# Mutating a nanobody against an IclR-ED domain-containing protein

The target is an IclR-ED domain-containing protein from Gammaproteobacteria.

Target sequence: MRLSNIEELIEYDGQISVGYMNPVGCVAVANDEHNTLAMLKRRPDESFMDLLKRLDQAIERAVEHEEYIDEINT

Starting nanobody, numbered sequentially along the chain: QLQLVESGGGLVQAGGSMRLSCAASGFKLIAYMGWHRQAPGKQRELVAKIFFQNTEYDDSVKGRFTISRDNTKNTVYLQMNSLKVEDTAVYYCAASRTPGIGGEDYWGQGTQVTVSS

Predicted structure:
């Protein structure tokens, strides 16, 4: 299972949101029931699957290490 | 623990200007922030919202109101110019965990804006 943190997040009432957000471009955002956990911007040469893997890793950092990655509203 | 606190409301004459502020505390990250208002006897309505640089305004305030966000402070502002009596309302700060679909998840207590003729 390569996206286990996303899977667990959704199992416990979390969400992910992936899509185009003008003018930023394609973004990937994860939230749990109470908080936004990560906000990533798709890189120019990044595949959709690599974006999801990076989001999965960002969720792990938030949940396990209280490190919250924001590439959008910095 | 999670709080949105509005400030800057008060009394102003028609044609005047006022700036509202909303500070968010206790949040890890916030996807978007915005302002709603509720006039006496009316439903709460969206005034403006902001996600990164993407802004949305109610038609009744376009060209008069400007929303902005301080990315380093999770603080949102509403600059209100050319105020009209019909802008009189309680203004609520709101925040959401997700961009796009869904409603706002968190609300402030509101700040009164009164526009006198």
């Amino acid at each position: 299972m390569r996206l286990s943190n996303i899977e667990e997040l959704i199992e416990y009432d979390g969400q992910i949101s992936v899509g185009y957000m003008n003018p930023v471009g394609c973004v990937a955002v994860a939230n749990d029931e109470h908080n936004t956990l990560a906000m990533l911007k798709r890189r120019p040469d990044e595949s959709f699957m690599d974006l999801l893997k990076r989001l999965d890793q960002a969720i792990e950092r938030a949940v396990e290490h209280e490190e919250y990655i924001d590439e959008i509203n910095t | 623990q999670l709080q949105l606190v509005e400030s800057g409301g008060g009394l102003v004459q028609a044609g005047g200007s006022m700036r509202l502020s909303c500070a968010a505390s206790g949040f890890k990250l916030i996807a978007y922030m915005g302002w709603h208002r509720q006039a006496p006897g009316k439903q709460r309505e969206l005034v403006a919202k902001i996600f990164f640089q993407n802004t949305e305004y109610d038609d009744s305030v376009k060209g008069r109101f400007t929303i902005s966000r301080d990315n380093t402070k999770n603080t949102v502002y509403l600059q209100m110019n050319s105020l009209k009596v019909e802008d009189t309302a309680v203004y609520y700060c709101a925040a959401s965990r997700t961009p796009g679909i869904g409603g706002e998840d968190y609300w402030g207590q509101g700040t009164q804006v009164t526009v006198s003729s």

All structures and binding outcomes here come from computation, and none has been measured.

## CDR2 and CDR1

The first candidate combines F51R, F52P and Q53S in the binder's CDR2. In the starting design, which is our initial template, F51 rests against target M21 and I72. F52 contacts target V24 and I72 and hydrogen-bonds through its backbone to N73, while Q53 only grazes target P23.

The candidate is predicted to bind worse, so the template stays. It has no reliable placement on the target. Replacing two aromatic rings with a charge and a proline may cost hydrophobic packing, but the three mutations can't be judged separately.

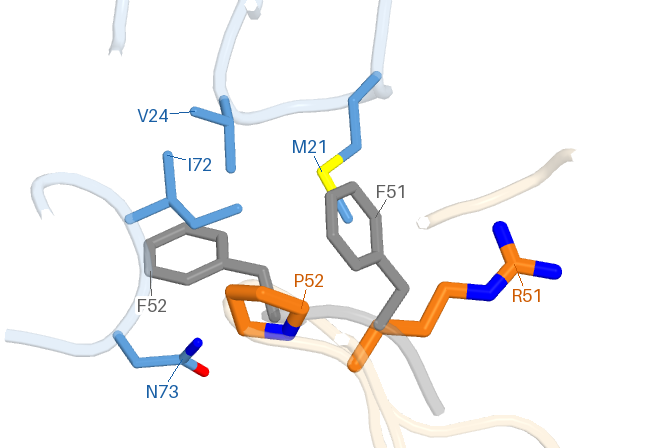
Binder mutations F52P and F51R, with old side chains in gray, new ones in orange, and target M21, V24, I72 and N73 in blue. Dashes in these pictures mark polar contacts in a single prediction; the description keeps to bonds found in a majority of the models.

Next is N54V, at a CDR2 asparagine that just brushes target N22 and P23. It comes out level with the template in the prediction and isn't kept. The valine does settle against target P23, but that small nonpolar contact apparently adds little in this version of the loop.

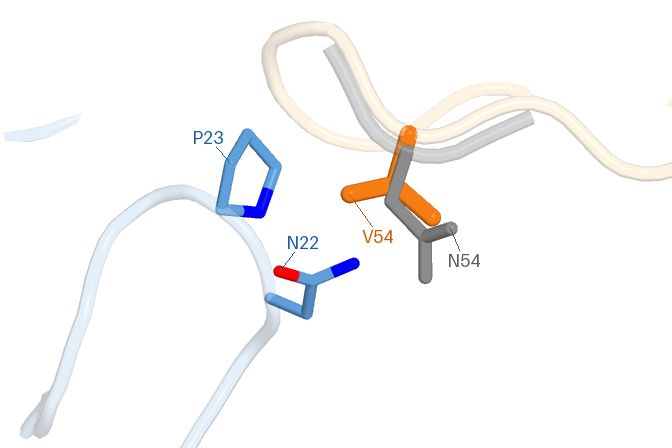
Binder mutation N54V beside target N22 and P23.

K28R, F52D and N54P span two loops. In CDR1, K28 lies against target N35 and Y68, with its backbone hydrogen-bonded to N35. F52 meets target V24, I72 and N73, and N54 skims target N22 and P23.

Predicted binding is about unchanged, and the template stands. The candidate's position on the target is uncertain and the effects could offset one another, so I wouldn't conclude that each mutation is harmless.

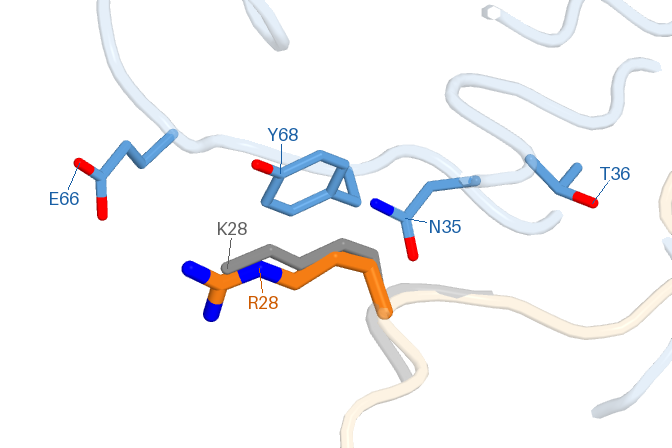
Binder mutation K28R with target N35, T36, E66 and Y68.

I30T changes a CDR1 residue in only marginal contact with target T36, M39 and N73. The mutation is expected to hurt and is dropped. No dependable complex emerges, and such light contacts don't explain the loss. One possibility is that isoleucine supports the shape of CDR1 better than the smaller, more polar threonine.

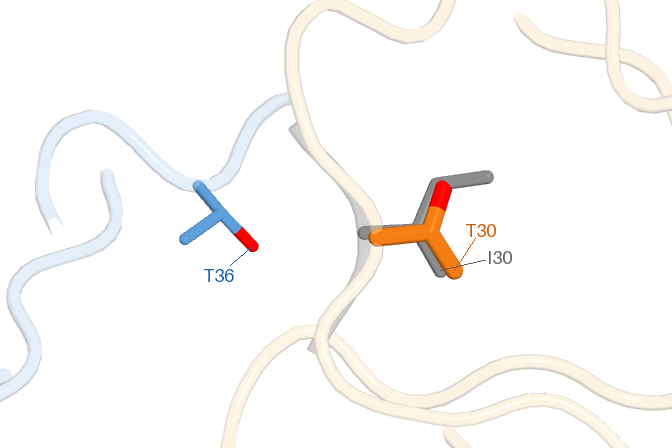
Binder mutation I30T near target T36.

## CDR3 and the edge of CDR1

Y106W enlarges a CDR3 tyrosine that hydrogen-bonds to the backbone of target H34. This candidate comes out behind in the prediction, leaving Y106 in place. Its new contacts can't be assigned with confidence. Tryptophan is still aromatic, but it lacks the hydroxyl and probably can't offer a hydrogen bond with the same geometry.

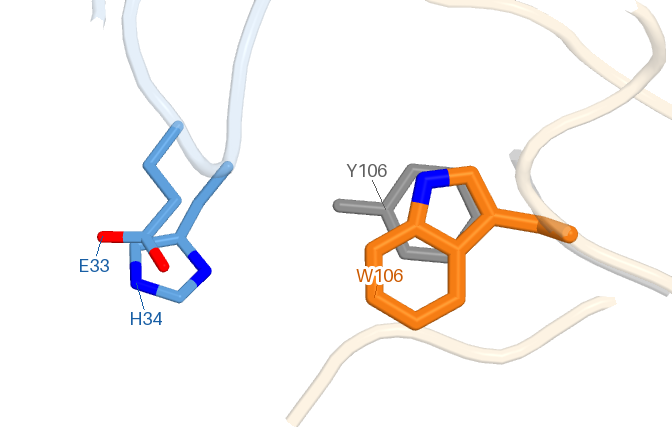
Binder mutation Y106W with target E33 and H34.

R97N shortens a CDR3 arginine that runs along target N31, E33, H34 and N35. The arginine hydrogen-bonds to the backbone of target D32 and E33, and its own backbone bonds to target T36.

The model predicts worse binding, without a clear docking position, and R97 stays. Arginine carries several hydrogen-bond donors on a long chain, and its charge complements this acidic loop. Asparagine is neutral and likely too short to do the same job.

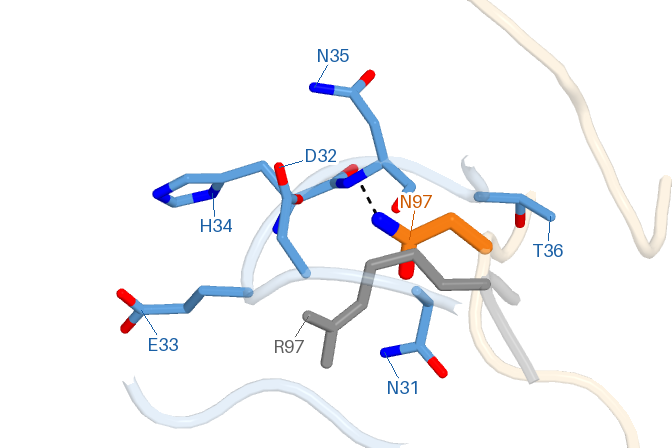
Binder mutation R97N alongside target N31, D32, E33, H34, N35 and T36.

G100Y puts a large side chain on a CDR3 glycine that has no consistent contact with the target. It is predicted to bind better and becomes the template.

The new tyrosine lies against target S17 and M21, and over in CDR2, N54 gains contact with target P23. The likely benefit is that the ring covers strand surface that glycine leaves bare. Replacing glycine may also make the loop less floppy.

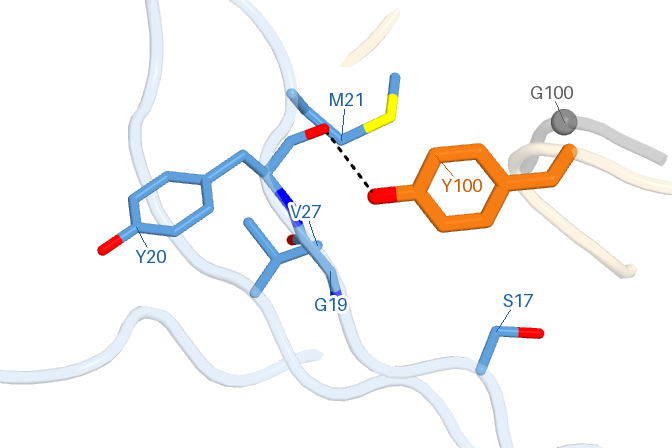
Binder mutation G100Y with target S17, G19, Y20, M21 and V27.

On the Y100 template, F27S removes a CDR1 ring that only grazes target N35. The prediction puts this candidate behind, and it is set aside. There is no trustworthy complex to inspect. A phenylalanine here often tucks into the nanobody's own fold, so serine may loosen CDR1 and disturb its neighbors' contacts.

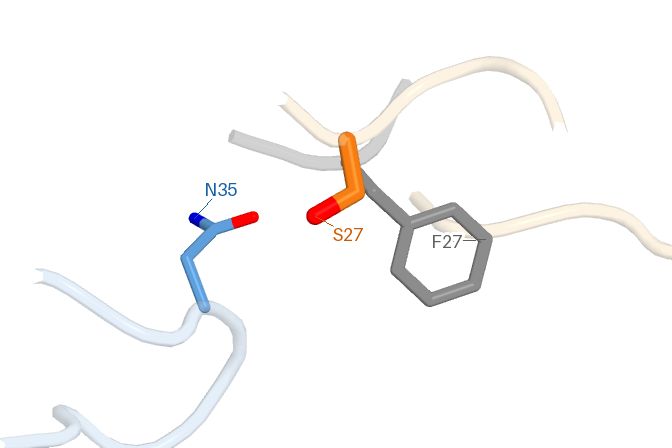
Binder mutation F27S near target N35.

## CDR2 and the surface around target M21

F52L, Q53G and N54V rewrite three consecutive binder residues. In the current template, F52 contacts target M21, V24, V27 and I72, with a hydrogen bond from its backbone to N73. Q53 has no lasting contact, and N54 sits against target P23.

This candidate comes out far ahead in the prediction, and all three mutations join the template. The binder shifts so that L52 meets target M21 and V29, V54 also reaches M21, and G53 passes lightly by target V24, I72 and N73. New hydrogen bonds link binder K28 to target Y68, binder N71 to target D70, and binder R97 to the backbone of target H34. In exchange, K28 leaves target N35, and binder L29 loses its backbone pairing with target T36.

My reading is that two aliphatic side chains around a flexible glycine fit the nonpolar patch at M21 well. N54V alone makes no predicted difference on the starting design, but its role in this combination could be different.

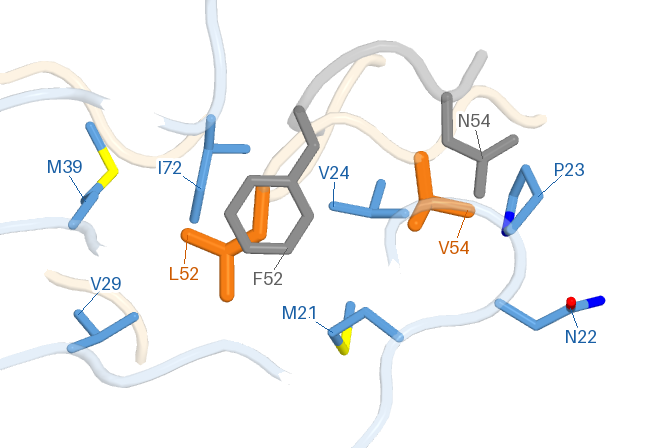
Binder mutations F52L and N54V among target M21, N22, P23, V24, V29, M39 and I72.

## CDR3 at the target's H34 loop

R97L swaps the binder's arginine for a nonpolar residue. In the shifted template, R97 lies along target H34 and N35 and hydrogen-bonds to N35 and the H34 backbone, while its own backbone bonds to target T36.

Predicted binding is far worse, so the mutation is discarded. The binder moves, and leucine still touches target N31, H34 and N35 and keeps a backbone bond to T36. Several other contacts go, including the bond from binder K28 to target Y68. Filling the space seems insufficient without arginine's side-chain hydrogen bonds.

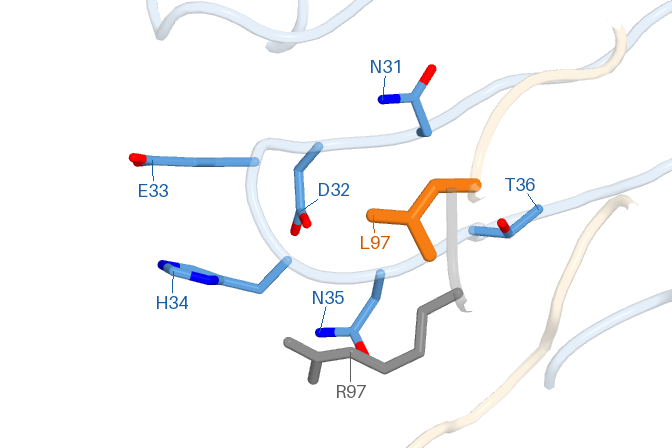
Binder mutation R97L with the target stretch from N31 to T36.

Next door, T98N replaces a binder threonine that leans on target H34. It is expected to hurt a great deal, and T98 is retained.

The asparagine hydrogen-bonds to target S17 and N31 and contacts V29, but the whole binder repositions. K28 trades its bond to target Y68 for one to N35, L29 leaves target L37, and L52 comes off target M21. The new hydrogen bonds may not repay the disturbed packing, especially since polar groups must shed water to form them.

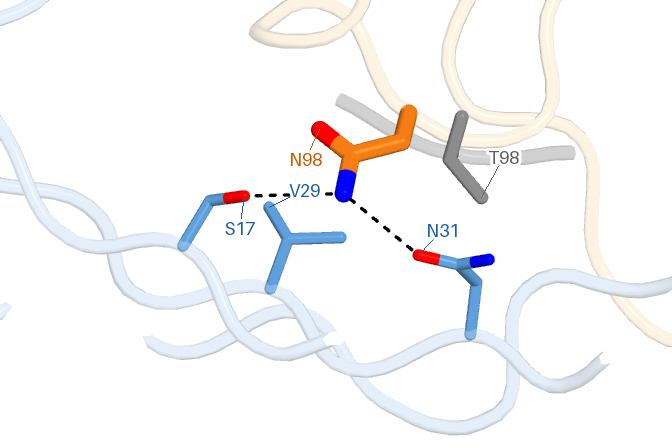
Binder mutation T98N with target S17, V29 and N31, the old binder superimposed on the new pose.

## The CDR2 turn and neighboring loops

Another candidate combines K28R, G53Y and T98P. Binder K28 touches and hydrogen-bonds to target Y68, G53 skims target V24, I72 and N73, and T98 contacts target H34.

It falls far behind in the prediction and isn't carried forward. The model finds no convincing way to dock it. Tyrosine could crowd the CDR2 turn and proline could distort CDR3, though the loss can't be pinned on any one mutation.

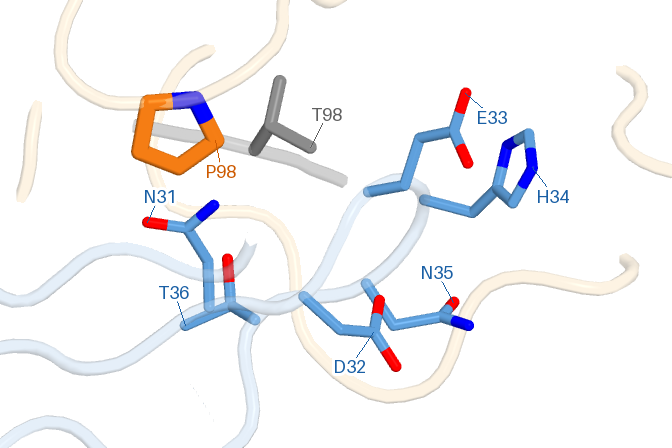
Binder mutation T98P beside target residues N31 through T36.

G53Q alone restores the binder's original glutamine where glycine now brushes target V24, I72 and N73. This candidate is predicted to bind far worse, so glycine stays.

Although the resulting complex is uncertain, the comparison isolates position 53: alongside L52 and V54, glycine matters greatly to the prediction. It probably permits a close approach, or a backbone turn, that is difficult with a side chain.

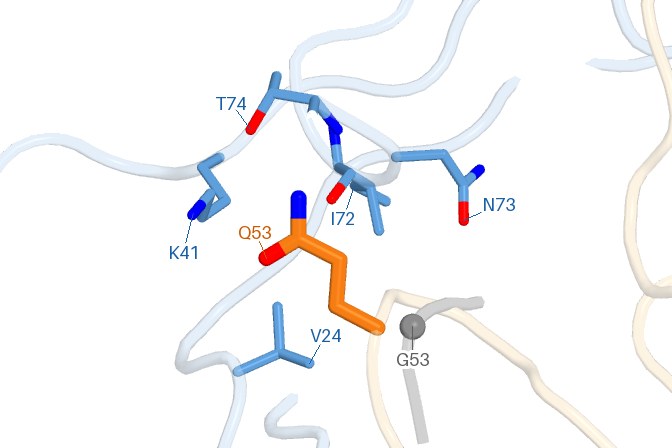
Binder mutation G53Q overlaid on the template's pose, with target V24, K41, I72, N73 and T74.

A31I, G53L and T98Q enlarge one residue in each binder loop. A31 lightly touches target T36 and M39, G53 sits close to target V24, I72 and N73, and T98 rests on target H34.

Together they are expected to hurt badly, and the template is unchanged. No reliable contacts can be read from the model. The result fits the idea that positions 53 and 98 have little spare room, but it says nothing definite about A31I.

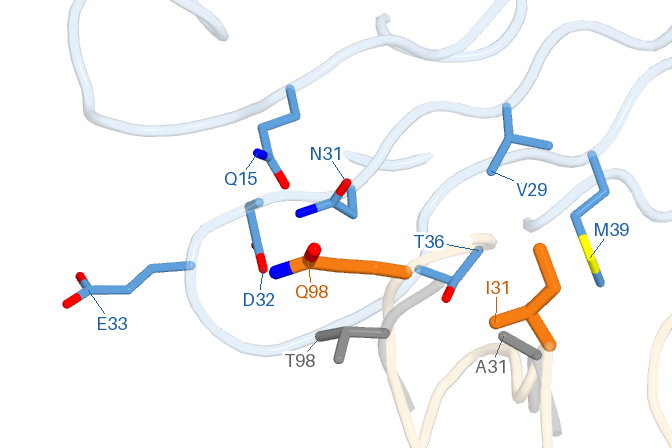
Binder mutations T98Q and A31I with target Q15, V29, N31, D32, E33, T36 and M39.

F51E puts an acidic residue in place of the CDR2 phenylalanine that contacts target M21. It comes out ahead in the prediction and is adopted as the template.

E51 still lies against M21, presumably through the nonpolar part of its side chain. Elsewhere, binder L2 reaches target H34, and K28 regains its contact and backbone bond with target N35 while losing its bond to Y68. Binder L29 and L52 lose target L37 and V29, respectively. These trades don't clearly explain the gain, and no salt bridge appears for E51. The ring may simply be unnecessary once L52, V54 and Y100 surround the methionine.

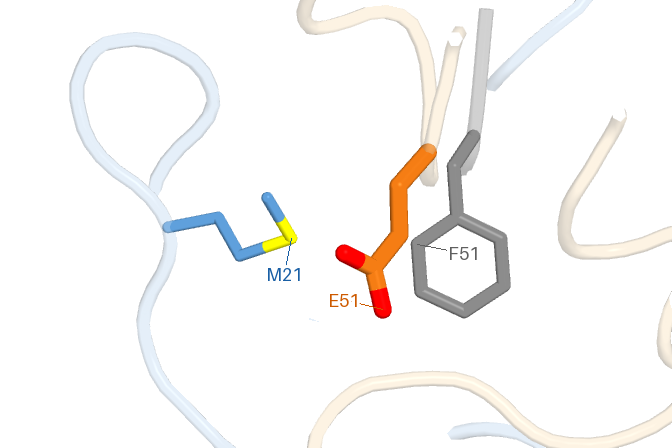
Binder mutation F51E against target M21.

## Along CDR3

E51F, R97N and P99L pair a CDR2 reversion with two CDR3 mutations. E51 touches target M21, and P99 sits on target S17 and V29. R97 once again lies along target N31, E33, H34 and N35, bonding to the D32 and E33 backbone.

The prediction is for much worse binding, and none of the three is kept. F51 and L99 hold the same partners as the residues they replace. N97 bonds to the backbone of target H34 but no longer reaches D32 or E33, and binder L52 and V54 lose target V27 and V24, respectively. Earlier single mutations make both R97N and E51F plausible causes, while the effect of P99L remains unknown.

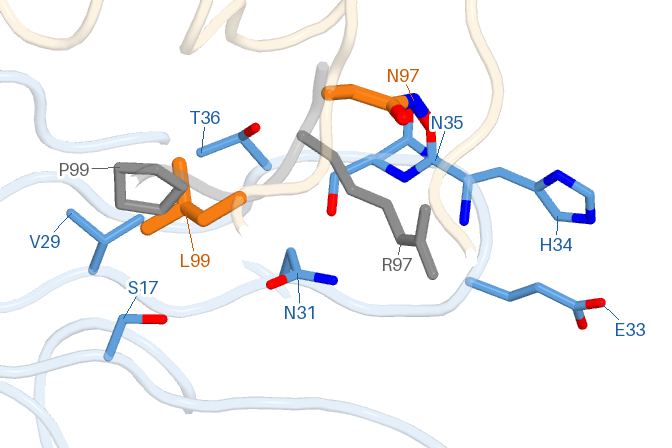
Binder mutations R97N and P99L with target S17, V29, N31 and E33 through T36.

I101P alters a CDR3 residue with no persistent target contact. It lands far behind the template in the prediction and is rejected.

Proline makes no steady contact either, but neighboring Y100 loses its packing against target V18 and G19 and its hydrogen bond to the G19 backbone. Proline restricts both its own backbone and that of the preceding residue, so it likely pulls the tyrosine out of position.

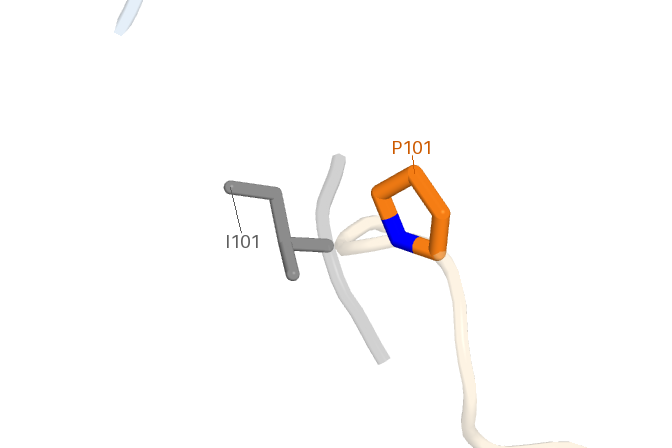
Binder mutation I101P, with no target residue near enough to be shown.

Y106L replaces the binder tyrosine that hydrogen-bonds to the backbone of target H34. The mutation is expected to hurt severely, and the template keeps Y106.

Leucine makes no stable contact with the target. Binder L2 also leaves target H34, and CDR1 loses its backbone bonds to target N35 and T36. Other contacts return, including the bond from binder K28 to target Y68, but apparently don't compensate. Since both leucine and tryptophan fall behind here, the tyrosine hydroxyl probably helps hold the binder against this loop.

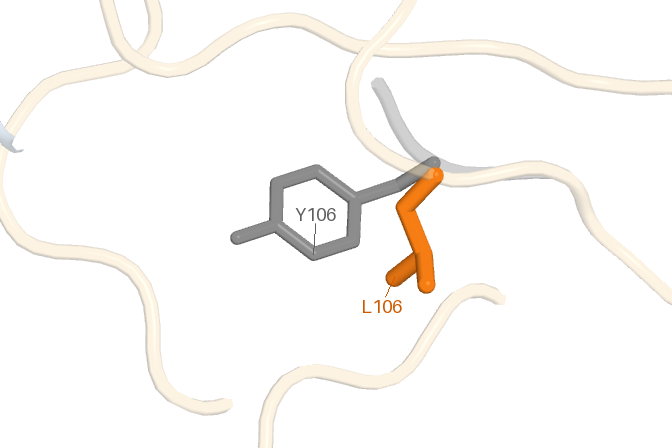
Binder mutation Y106L, with the old binder superimposed on the new pose and no target residue close enough to draw.

## The interface as a whole

The best design carries F51E, F52L, Q53G, N54V and G100Y. It is predicted to bind far better than the starting nanobody, and its interface is modelled with confidence.

Its sequence is: QLQLVESGGGLVQAGGSMRLSCAASGFKLIAYMGWHRQAPGKQRELVAKIELGVTEYDDSVKGRFTISRDNTKNTVYLQMNSLKVEDTAVYYCAASRTPYIGGEDYWGQGTQVTVSS

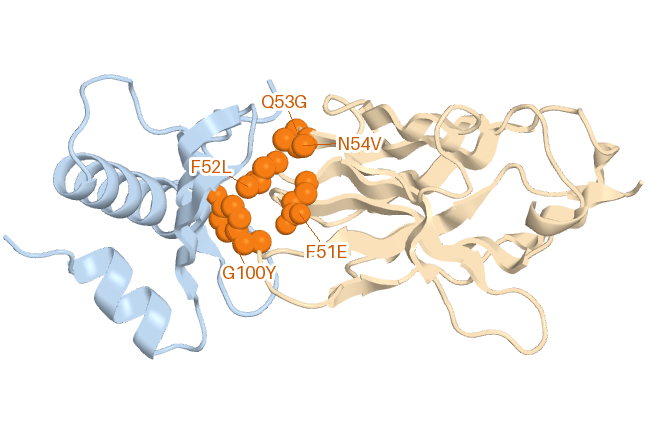
The whole final complex, with the target in pale blue, the binder in pale orange, and side chains that differ from the start as orange spheres.

Around target M21, the predictions favor moderately sized nonpolar side chains flanking a glycine. Binder L52 covers target M21 and V27, V54 covers target M21, P23 and V24, and G53 connects them. In that setting, glutamate is preferred to phenylalanine at binder position 51. On the adjoining strands, binder P99 rests on target S17 and V29. Tyrosine is favored over glycine at binder position 100, where it covers target S17, V18, G19 and M21 and hydrogen-bonds to the G19 and V27 backbone.

At the target's loop from D32 to T36, the predictions favor side chains that can hydrogen-bond to backbone: arginine at binder position 97 and tyrosine at 106. CDR1 completes this side, with K28 against target N35 and Y68, and the nonpolar L29 nestled among target T36, A38, M39, Y68 and D70. Framework residues L2 and N71 add contacts with target H34 and N73, respectively. No candidate mutates L2, L29 or N71, so their preferences are untested.

The predictions argue against replacing binder R97 or Y106, adding a side chain at G53, or putting asparagine at 98 or proline at 101. They also favor keeping the hydrophobic F27 and I30 over small polar replacements. Several of these residues hardly touch the target, and they probably matter because they shape the loops that do.